# Antibody Fv design against a Streptomyces PqqD family chaperone

The target was a PqqD family peptide modification chaperone from Streptomyces, possibly a single domain of the full protein. The site spanned a helical face, several strands and the adjoining loops.

Target sequence: MLTVAPGVYHADTEQGTAILNTRTGQWLSLAPAATQVWREALRHGSVDGLADRIAVPAGLDPAATQAAVARCVAALLEHGVLIDVARPVARRRRRWWR

Starting antibody Fv: VH: EVQLQESGPSLVKPSQTLSLTCSVTGDSITSFYYSWIRKFPGNKLEYMGYIDFYGITRYHPSLKSRISITRDTSKNQHYLQLSSVTTEDTATYYCANDNRGYWGEGTLVTVSA VL: DIVLTQSPATLSVTPGDSVSLSCRASQSVSFFLHWYQQKSHESPRLLIKYAEFRSSGIPSRFSGSGSGTDFTLSINSVETEDFGMYFCQQTYSFPNTFGGGTKLEIK

Predicted complex (target, then binder):
Amino acid sequence: MLTVAPGVYHADTEQGTAILNTRTGQWLSLAPAATQVWREALRHGSVDGLADRIAVPAGLDPAATQAAVARCVAALLEHGVLIDVARPVARRRRRWWR
Amino acid sequence: EVQLQESGPSLVKPSQTLSLTCSVTGDSITSFYYSWIRKFPGNKLEYMGYIDFYGITRYHPSLKSRISITRDTSKNQHYLQLSSVTTEDTATYYCANDNRGYWGEGTLVTVSA
Amino acid sequence: DIVLTQSPATLSVTPGDSVSLSCRASQSVSFFLHWYQQKSHESPRLLIKYAEFRSSGIPSRFSGSGSGTDFTLSINSVETEDFGMYFCQQTYSFPNTFGGGTKLEIK
């Protein structure tokens, strides 16, 4: 289950999302597509089904899109802004989001 | 550590297509998009556009009819093509990674008859 | 496009002086404002990201402040290596835009 890492903050722009990892001091700038991956992971704890939702409207190859989504998740994990926890779904915020 | 290097012709004739290559070395798994930026004589900087990890591009509106950004992920290279150039396209061209302060050295392209 | 207006265009100082450079946006960019230094024949060097965060390796004499439309880059006790051009950049709204620059030169 994917969740935001401790000490990580994010803010939206008109073109995507900026993420600050306070543990490393690194900032990440996400374009719209990577922002979709980020938001999916935070909302649902997984990116299951996201590649199809991206590929169909954009006319992209589904297999290539699945690989790209997987690489984006791997990058977010490597930057330490996402973590993969082996737990039942946990609510970080009640009302659907803080 | 990520390093970027621009390459291509330094002289292009008006009406031709300017073509540049950005070669990326180092950690490419953490990159989400690559950008092209140019600096005109007189120190004006212009963000030309980007290509993301899906291969989806976004271009400056003033260039949209003339610009193409593509990639070859097996070579870890990104390409800029700018068609129908005029002398007003004379500039130093840079590639950059995720706007995190990693810019290439830049390459001066002169458009002259 | 969001216009970034830098002032002054040129700032002449003696090493050891403290200076402030201004960048004003035509509409709010929140804190999505970055500062670059560019010396002759070099690529831009990122100094400050997200209004106030120094990039890795940047000396503490550089600091940034501001949000919304008004931003300042401060250099406390200018050193001879600091002379050159300074640009602000916004990344809030596409296309990203840059200011016209401030030239910091020796008096």

Numbering runs sequentially along each chain and follows no antibody scheme. All structures and changes in binding were computed by a model that scored predicted interfaces, and none was measured. Each round mutated the current lead, initially the starting Fv, and was compared with it.

## Target Trp27 and the helical face

In round 1, light-chain Lys49→Tyr was predicted to be strongly deleterious. This framework lysine had packed against target Trp27, whereas the mutant could not be placed reliably on the target. Light-chain Phe31, Tyr50 and Phe53 already surrounded that tryptophan, so there may have been room for a slender chain but not another ring.

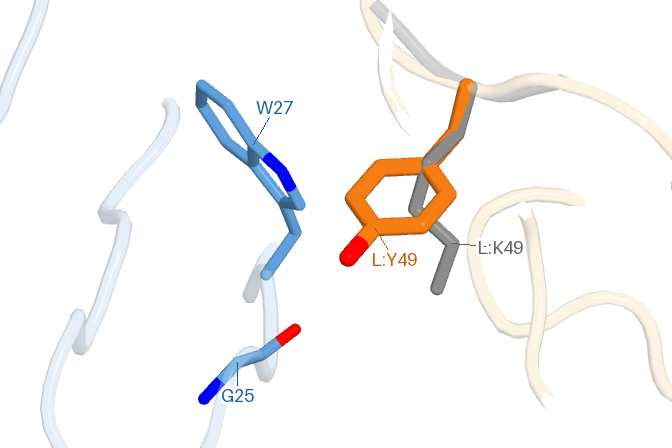
Light-chain Lys49→Tyr overlaid on the earlier pose near target Gly25 and Trp27, with the old side chain gray, the new one orange and target residues blue. The close-ups each come from a single predicted structure, whose polar contacts are dashed; the text follows the consensus of the predictions, so the two can differ.

Round 2 tried heavy-chain Phe53→Lys, which scored far below the current lead. The CDR-H2 phenylalanine had rested on target Ala33, Ala34, Ala68 and Cys72, and no dependable binding mode emerged with lysine. Those small, uncharged residues probably offered nothing to offset the burial of a charge.

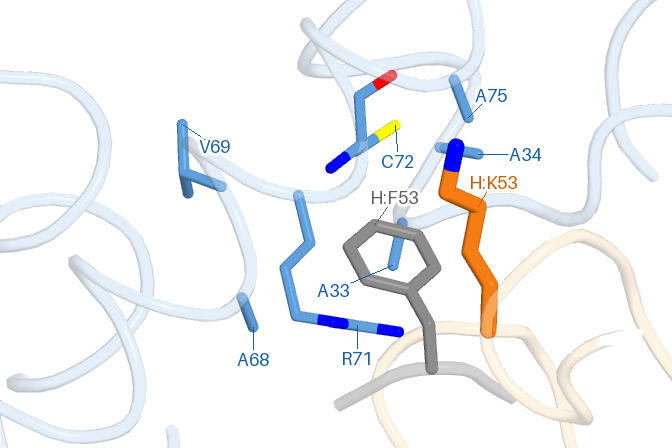
Heavy-chain Phe53→Lys overlaid on the earlier pose, with target Ala33, Ala34, Ala68, Arg71 and Cys72.

Heavy-chain Phe53→Met, in round 3, was far superior by the score and became the current lead. Methionine kept only the packing on target Cys72, and heavy-chain Thr30 lost its packing and backbone hydrogen bond with target His79. These losses did not explain the gain, though a flexible, nonpolar chain may have fitted the helices more easily than a rigid ring.

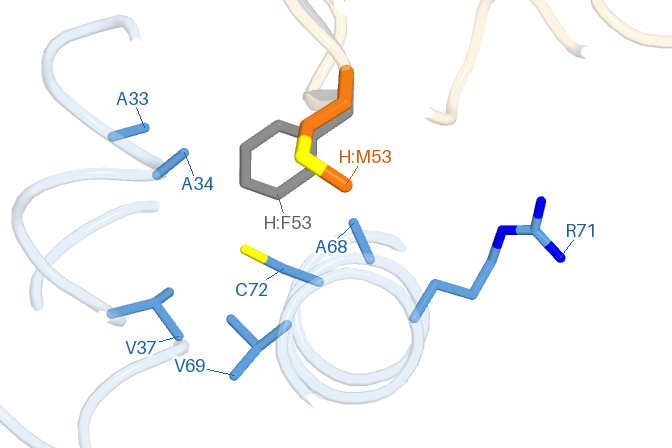
Heavy-chain Phe53→Met among target Ala33, Ala34, Ala68 and Cys72.

## Around the target's Glu14–Gln15 loop

Round 4 introduced light-chain Tyr92→Asp, and the change was predicted to be deleterious. In CDR-L3, the tyrosine had packed on target Thr13 and Glu14 and shared a backbone-to-backbone hydrogen bond with Glu14. Aspartate only grazed the loop, and its charge may have repelled that glutamate. Hydrogen bonds from light-chain Ser93 to target Glu14 and from heavy-chain Tyr33 to target Ser29 also disappeared. Heavy-chain Arg58 gained a salt bridge to Glu14, and heavy-chain Asp52 and Met53 reached target Ala33, evidently without making up the difference.

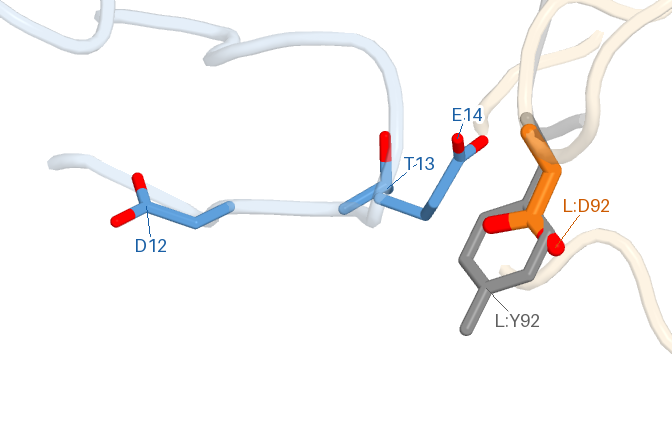
Light-chain Tyr92→Asp beside target Asp12, Thr13 and Glu14.

In round 5, heavy-chain Met53→Tyr + heavy-chain Arg58→Pro + light-chain Phe94→Glu scored far below the current lead. Previously, Met53 had packed on target Cys72, Arg58 had brushed target Gln15, and Phe94 had packed on Gln15. The triple mutant's placement was uncertain. A restored ring, a proline constraining CDR-H2 and an acid near target Glu14 were all plausible liabilities, but their effects could not be separated.

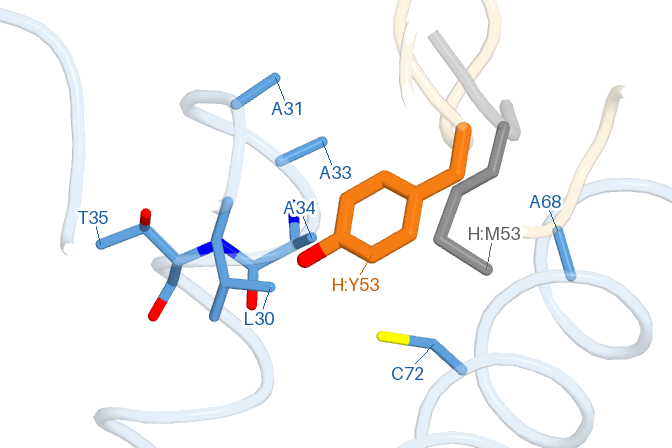
Heavy-chain Met53→Tyr overlaid on the earlier pose, with target Ala31, Ala33, Ala34, Ala68 and Cys72.

Round 6 tested heavy-chain Arg58→Glu alone, and it was far inferior by the score. The model found no convincing complex, which the arginine's marginal contact with target Gln15 could hardly explain. The salt bridge in round 4 suggested that this position could approach target Glu14, so reversing its charge may have introduced repulsion.

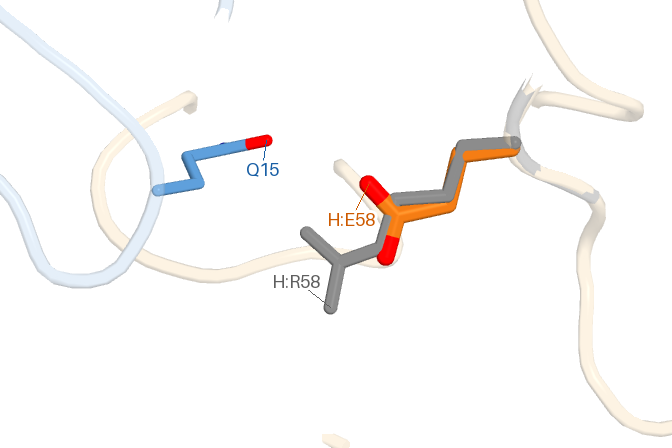
Heavy-chain Arg58→Glu overlaid on the earlier pose near target Gln15.

## The helices and the neighboring strands

Heavy-chain Ser31→Met was predicted to be deleterious in round 7. The CDR-H1 serine had made no consistent contact, while methionine packed on target Ala75, Leu76 and His79. The extra packing therefore did not account for the result. Heavy-chain Phe32 had covered those same residues in the starting complex, so methionine may have crowded an occupied surface.

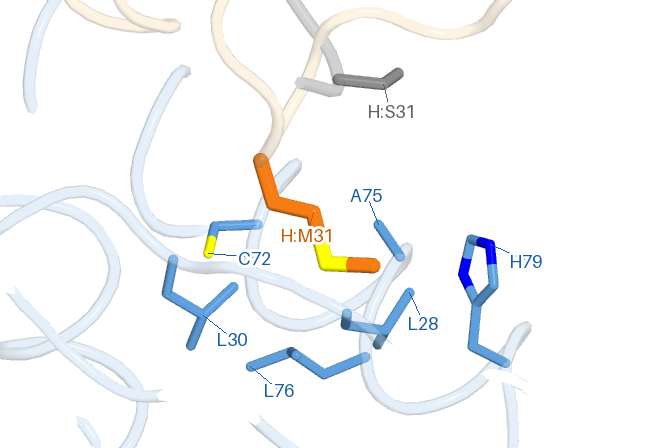
Heavy-chain Ser31→Met, with the old binder overlaid on the new pose, near target Ala75, Leu76 and His79.

Round 8 made heavy-chain Tyr54→Lys, which scored far below the current lead. The tyrosine had nestled among target Ala33, Ile54, Thr65, Ala68 and Val69, and the lysine variant had no trustworthy pose. This largely hydrophobic pocket was probably a poor home for a charged group.

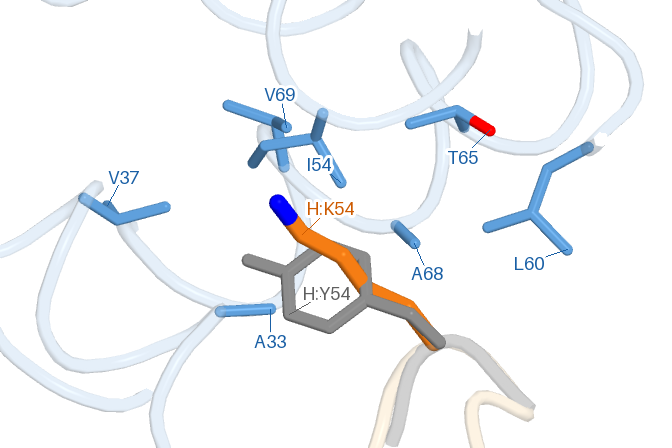
Heavy-chain Tyr54→Lys overlaid on the earlier pose, with target Ala33, Ile54, Thr65, Ala68 and Val69.

In round 9, heavy-chain Tyr54→Trp was predicted to be strongly deleterious. Tyrosine's packing in that pocket again gave way to a complex the model could not settle. Since tryptophan preserved aromatic character, its size or shape was the likelier problem.

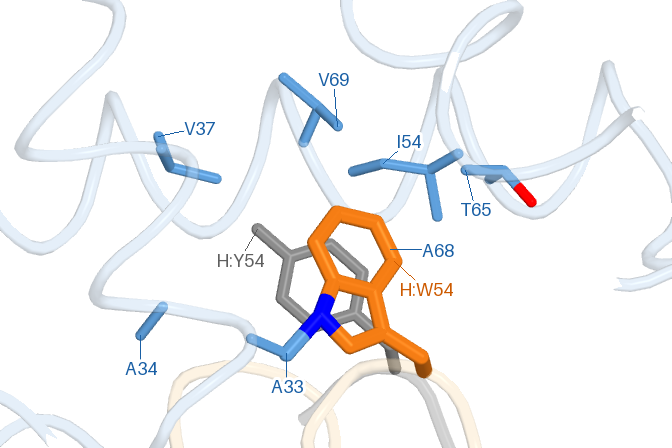
Heavy-chain Tyr54→Trp among target Ala33, Val37, Ile54, Thr65, Ala68 and Val69.

Light-chain Phe53→Ile, the mutation in round 10, was far inferior by the score. Both side chains packed on target Trp27 from CDR-L2, so the contacts left the drop unexplained. A flat aromatic ring may have matched the indole better than a branched aliphatic chain.

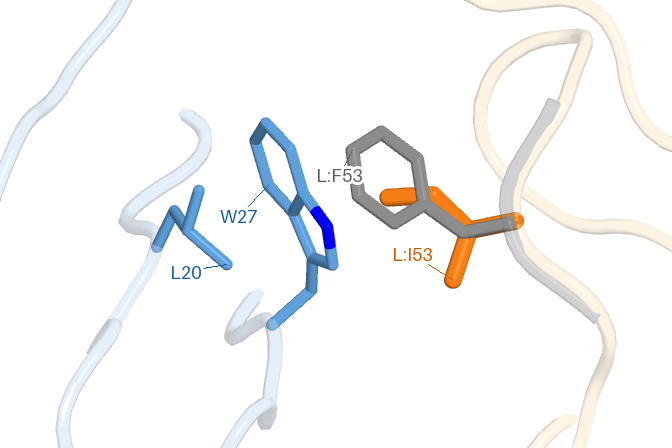
Light-chain Phe53→Ile beside target Leu20 and Trp27.

Round 11 brought heavy-chain Ile56→Pro, which scored far below the current lead. Isoleucine had packed on target Leu60, but proline made no lasting contact. Heavy-chain Asp52 and Met53 gained packing on target Ala33, and Asp52 hydrogen-bonded to its backbone. Meanwhile, heavy-chain Tyr33 lost its hydrogen bond to target Ser29, and light-chain Phe31 and Phe32 lost target Ala11. Changes across both chains suggested that proline had altered CDR-H2 and shifted the whole Fv.

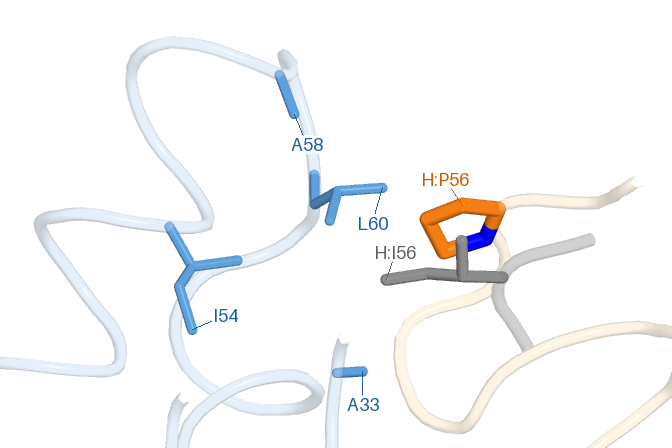
Heavy-chain Ile56→Pro near target Ala33, Ile54, Ala58 and Leu60.

## The CDR-H2 pocket and the CDR3 loops

In round 12, heavy-chain Tyr54→Phe + light-chain Tyr92→Ile + light-chain Phe94→Pro was predicted to be strongly beneficial, and all three mutations passed into the current lead. Phe54 retained the tyrosine's pocket contacts and added target Ala34, perhaps fitting the nonpolar surroundings better without a hydroxyl. Ile92 kept target Thr13 but gave up the packing and backbone hydrogen bond with target Glu14. Pro94 packed on both Glu14 and Gln15, where phenylalanine had packed only on Gln15.

Elsewhere, heavy-chain Thr30 packed on target Glu78 and His79 and recovered its backbone hydrogen bond to His79, while light-chain Phe32 lost target Ala11. No mutation was tested alone, so none could be credited individually.

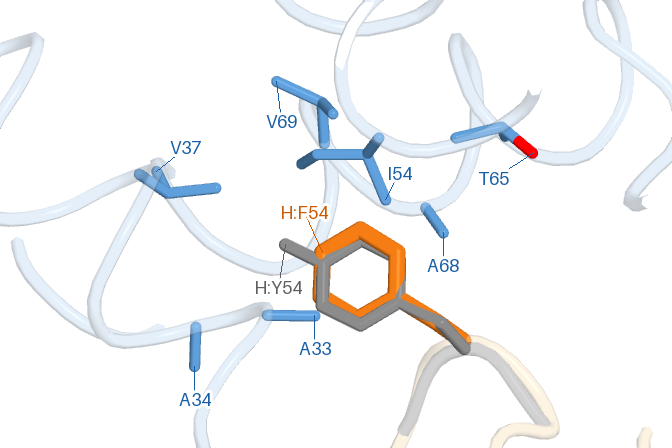
Heavy-chain Tyr54→Phe among target Ala33, Ala34, Ile54, Thr65, Ala68 and Val69.

Light-chain Ile92→Lys was predicted to be neutral in round 13 and was not kept. Packing on target Thr13 gave way to glancing contact with Thr13, Glu14 and Gln15. Together with round 4, this suggested that close packing here was dispensable and that a positive charge was easier to accommodate than a negative one, although the two were tested in different leads.

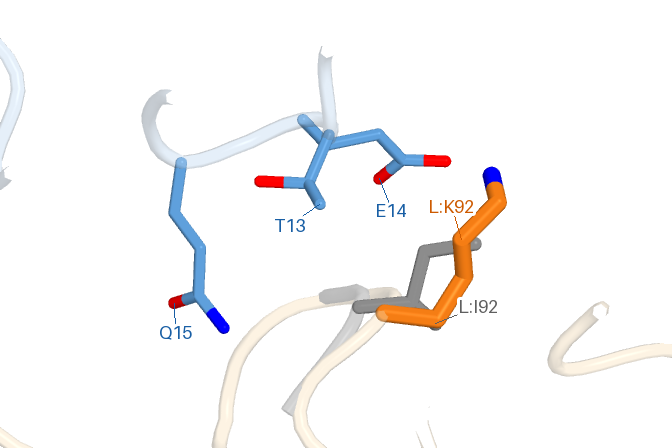
Light-chain Ile92→Lys beside target Thr13, Glu14 and Gln15.

Round 14 tested light-chain Pro94→His, which scored about level with the current lead and did not replace it. Histidine maintained packing on target Gln15 and exchanged proline's packing on Glu14 for a backbone hydrogen bond. The two ways of engaging the loop appeared roughly equivalent.

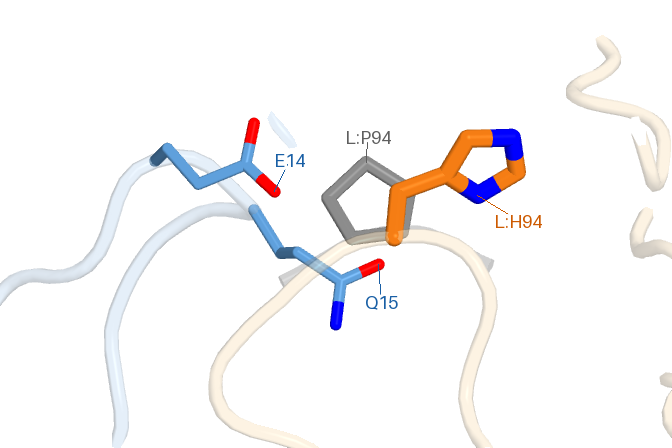
Light-chain Pro94→His beside target Glu14 and Gln15.

In round 15, heavy-chain Thr30→Ser + heavy-chain Asn99→Leu + light-chain Asn96→Asp was far inferior by the score. Thr30 had engaged target Glu78 and His79, Asn99 in CDR-H3 had packed on target Ser29, and Asn96 had hydrogen-bonded to target Gln15. The mutant yielded no reliable arrangement. A lost methyl group, a nonpolar residue against serine or another acid near target Glu14 could each have contributed.

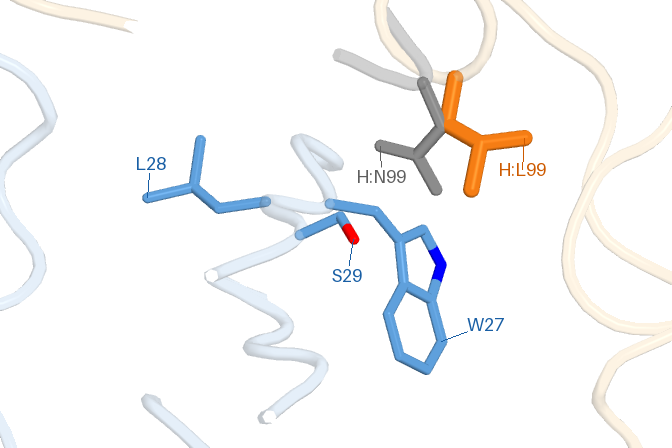
Heavy-chain Asn99→Leu overlaid on the earlier pose near target Trp27, Leu28 and Ser29.

## The resulting interface

The best design overall came from round 12 and carried heavy-chain Phe53→Met + heavy-chain Tyr54→Phe + light-chain Tyr92→Ile + light-chain Phe94→Pro. It scored far above the starting Fv and had a confidently predicted interface.

Final antibody Fv: VH: EVQLQESGPSLVKPSQTLSLTCSVTGDSITSFYYSWIRKFPGNKLEYMGYIDMFGITRYHPSLKSRISITRDTSKNQHYLQLSSVTTEDTATYYCANDNRGYWGEGTLVTVSA VL: DIVLTQSPATLSVTPGDSVSLSCRASQSVSFFLHWYQQKSHESPRLLIKYAEFRSSGIPSRFSGSGSGTDFTLSINSVETEDFGMYFCQQTISPPNTFGGGTKLEIK

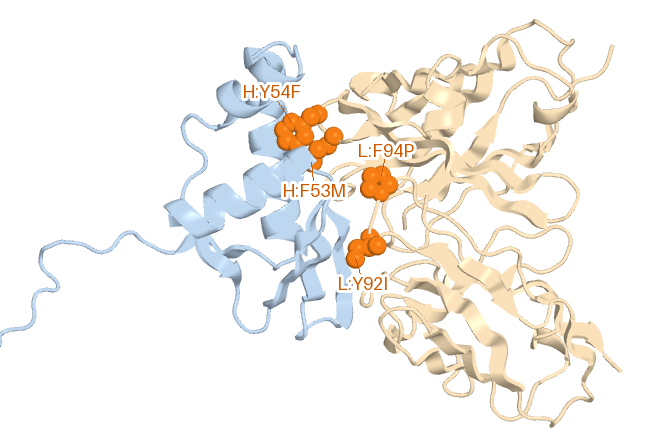
The whole final complex, with the target pale blue, the binder pale orange and side chains that differ from the start as orange spheres.

On the helical face, the predictions favored nonpolar heavy-chain residues of the right size: Met53 against target Arg71 and Cys72, Phe54 in the pocket around target Ile54 and Val69, and Ile56 against target Ala58 and Leu60. Heavy-chain Phe32 covered the patch including target Leu28, Leu30 and Leu76, with heavy-chain Thr30 at target His79. Heavy-chain Arg71 lay close to the target's own Arg71, a possible repulsion that was never tested.

On the strands, the favored design surrounded target Trp27 with light-chain Phe31, Tyr50, Phe53 and the slender Lys49, while heavy-chain Tyr33 hydrogen-bonded to target Ser29. At the Glu14–Gln15 loop, light-chain Thr91, Ser93 and Asn96 supplied hydrogen bonds. Light-chain position 92 accepted isoleucine or lysine, and position 94 proline or histidine.

The predictions argued against lysine at heavy-chain 53 or 54, extra bulk at heavy-chain 31, tryptophan at heavy-chain 54 and proline at heavy-chain 56. They also disfavored tyrosine at light-chain 49, trading the ring at light-chain 53 for isoleucine, and new acidic side chains near target Glu14.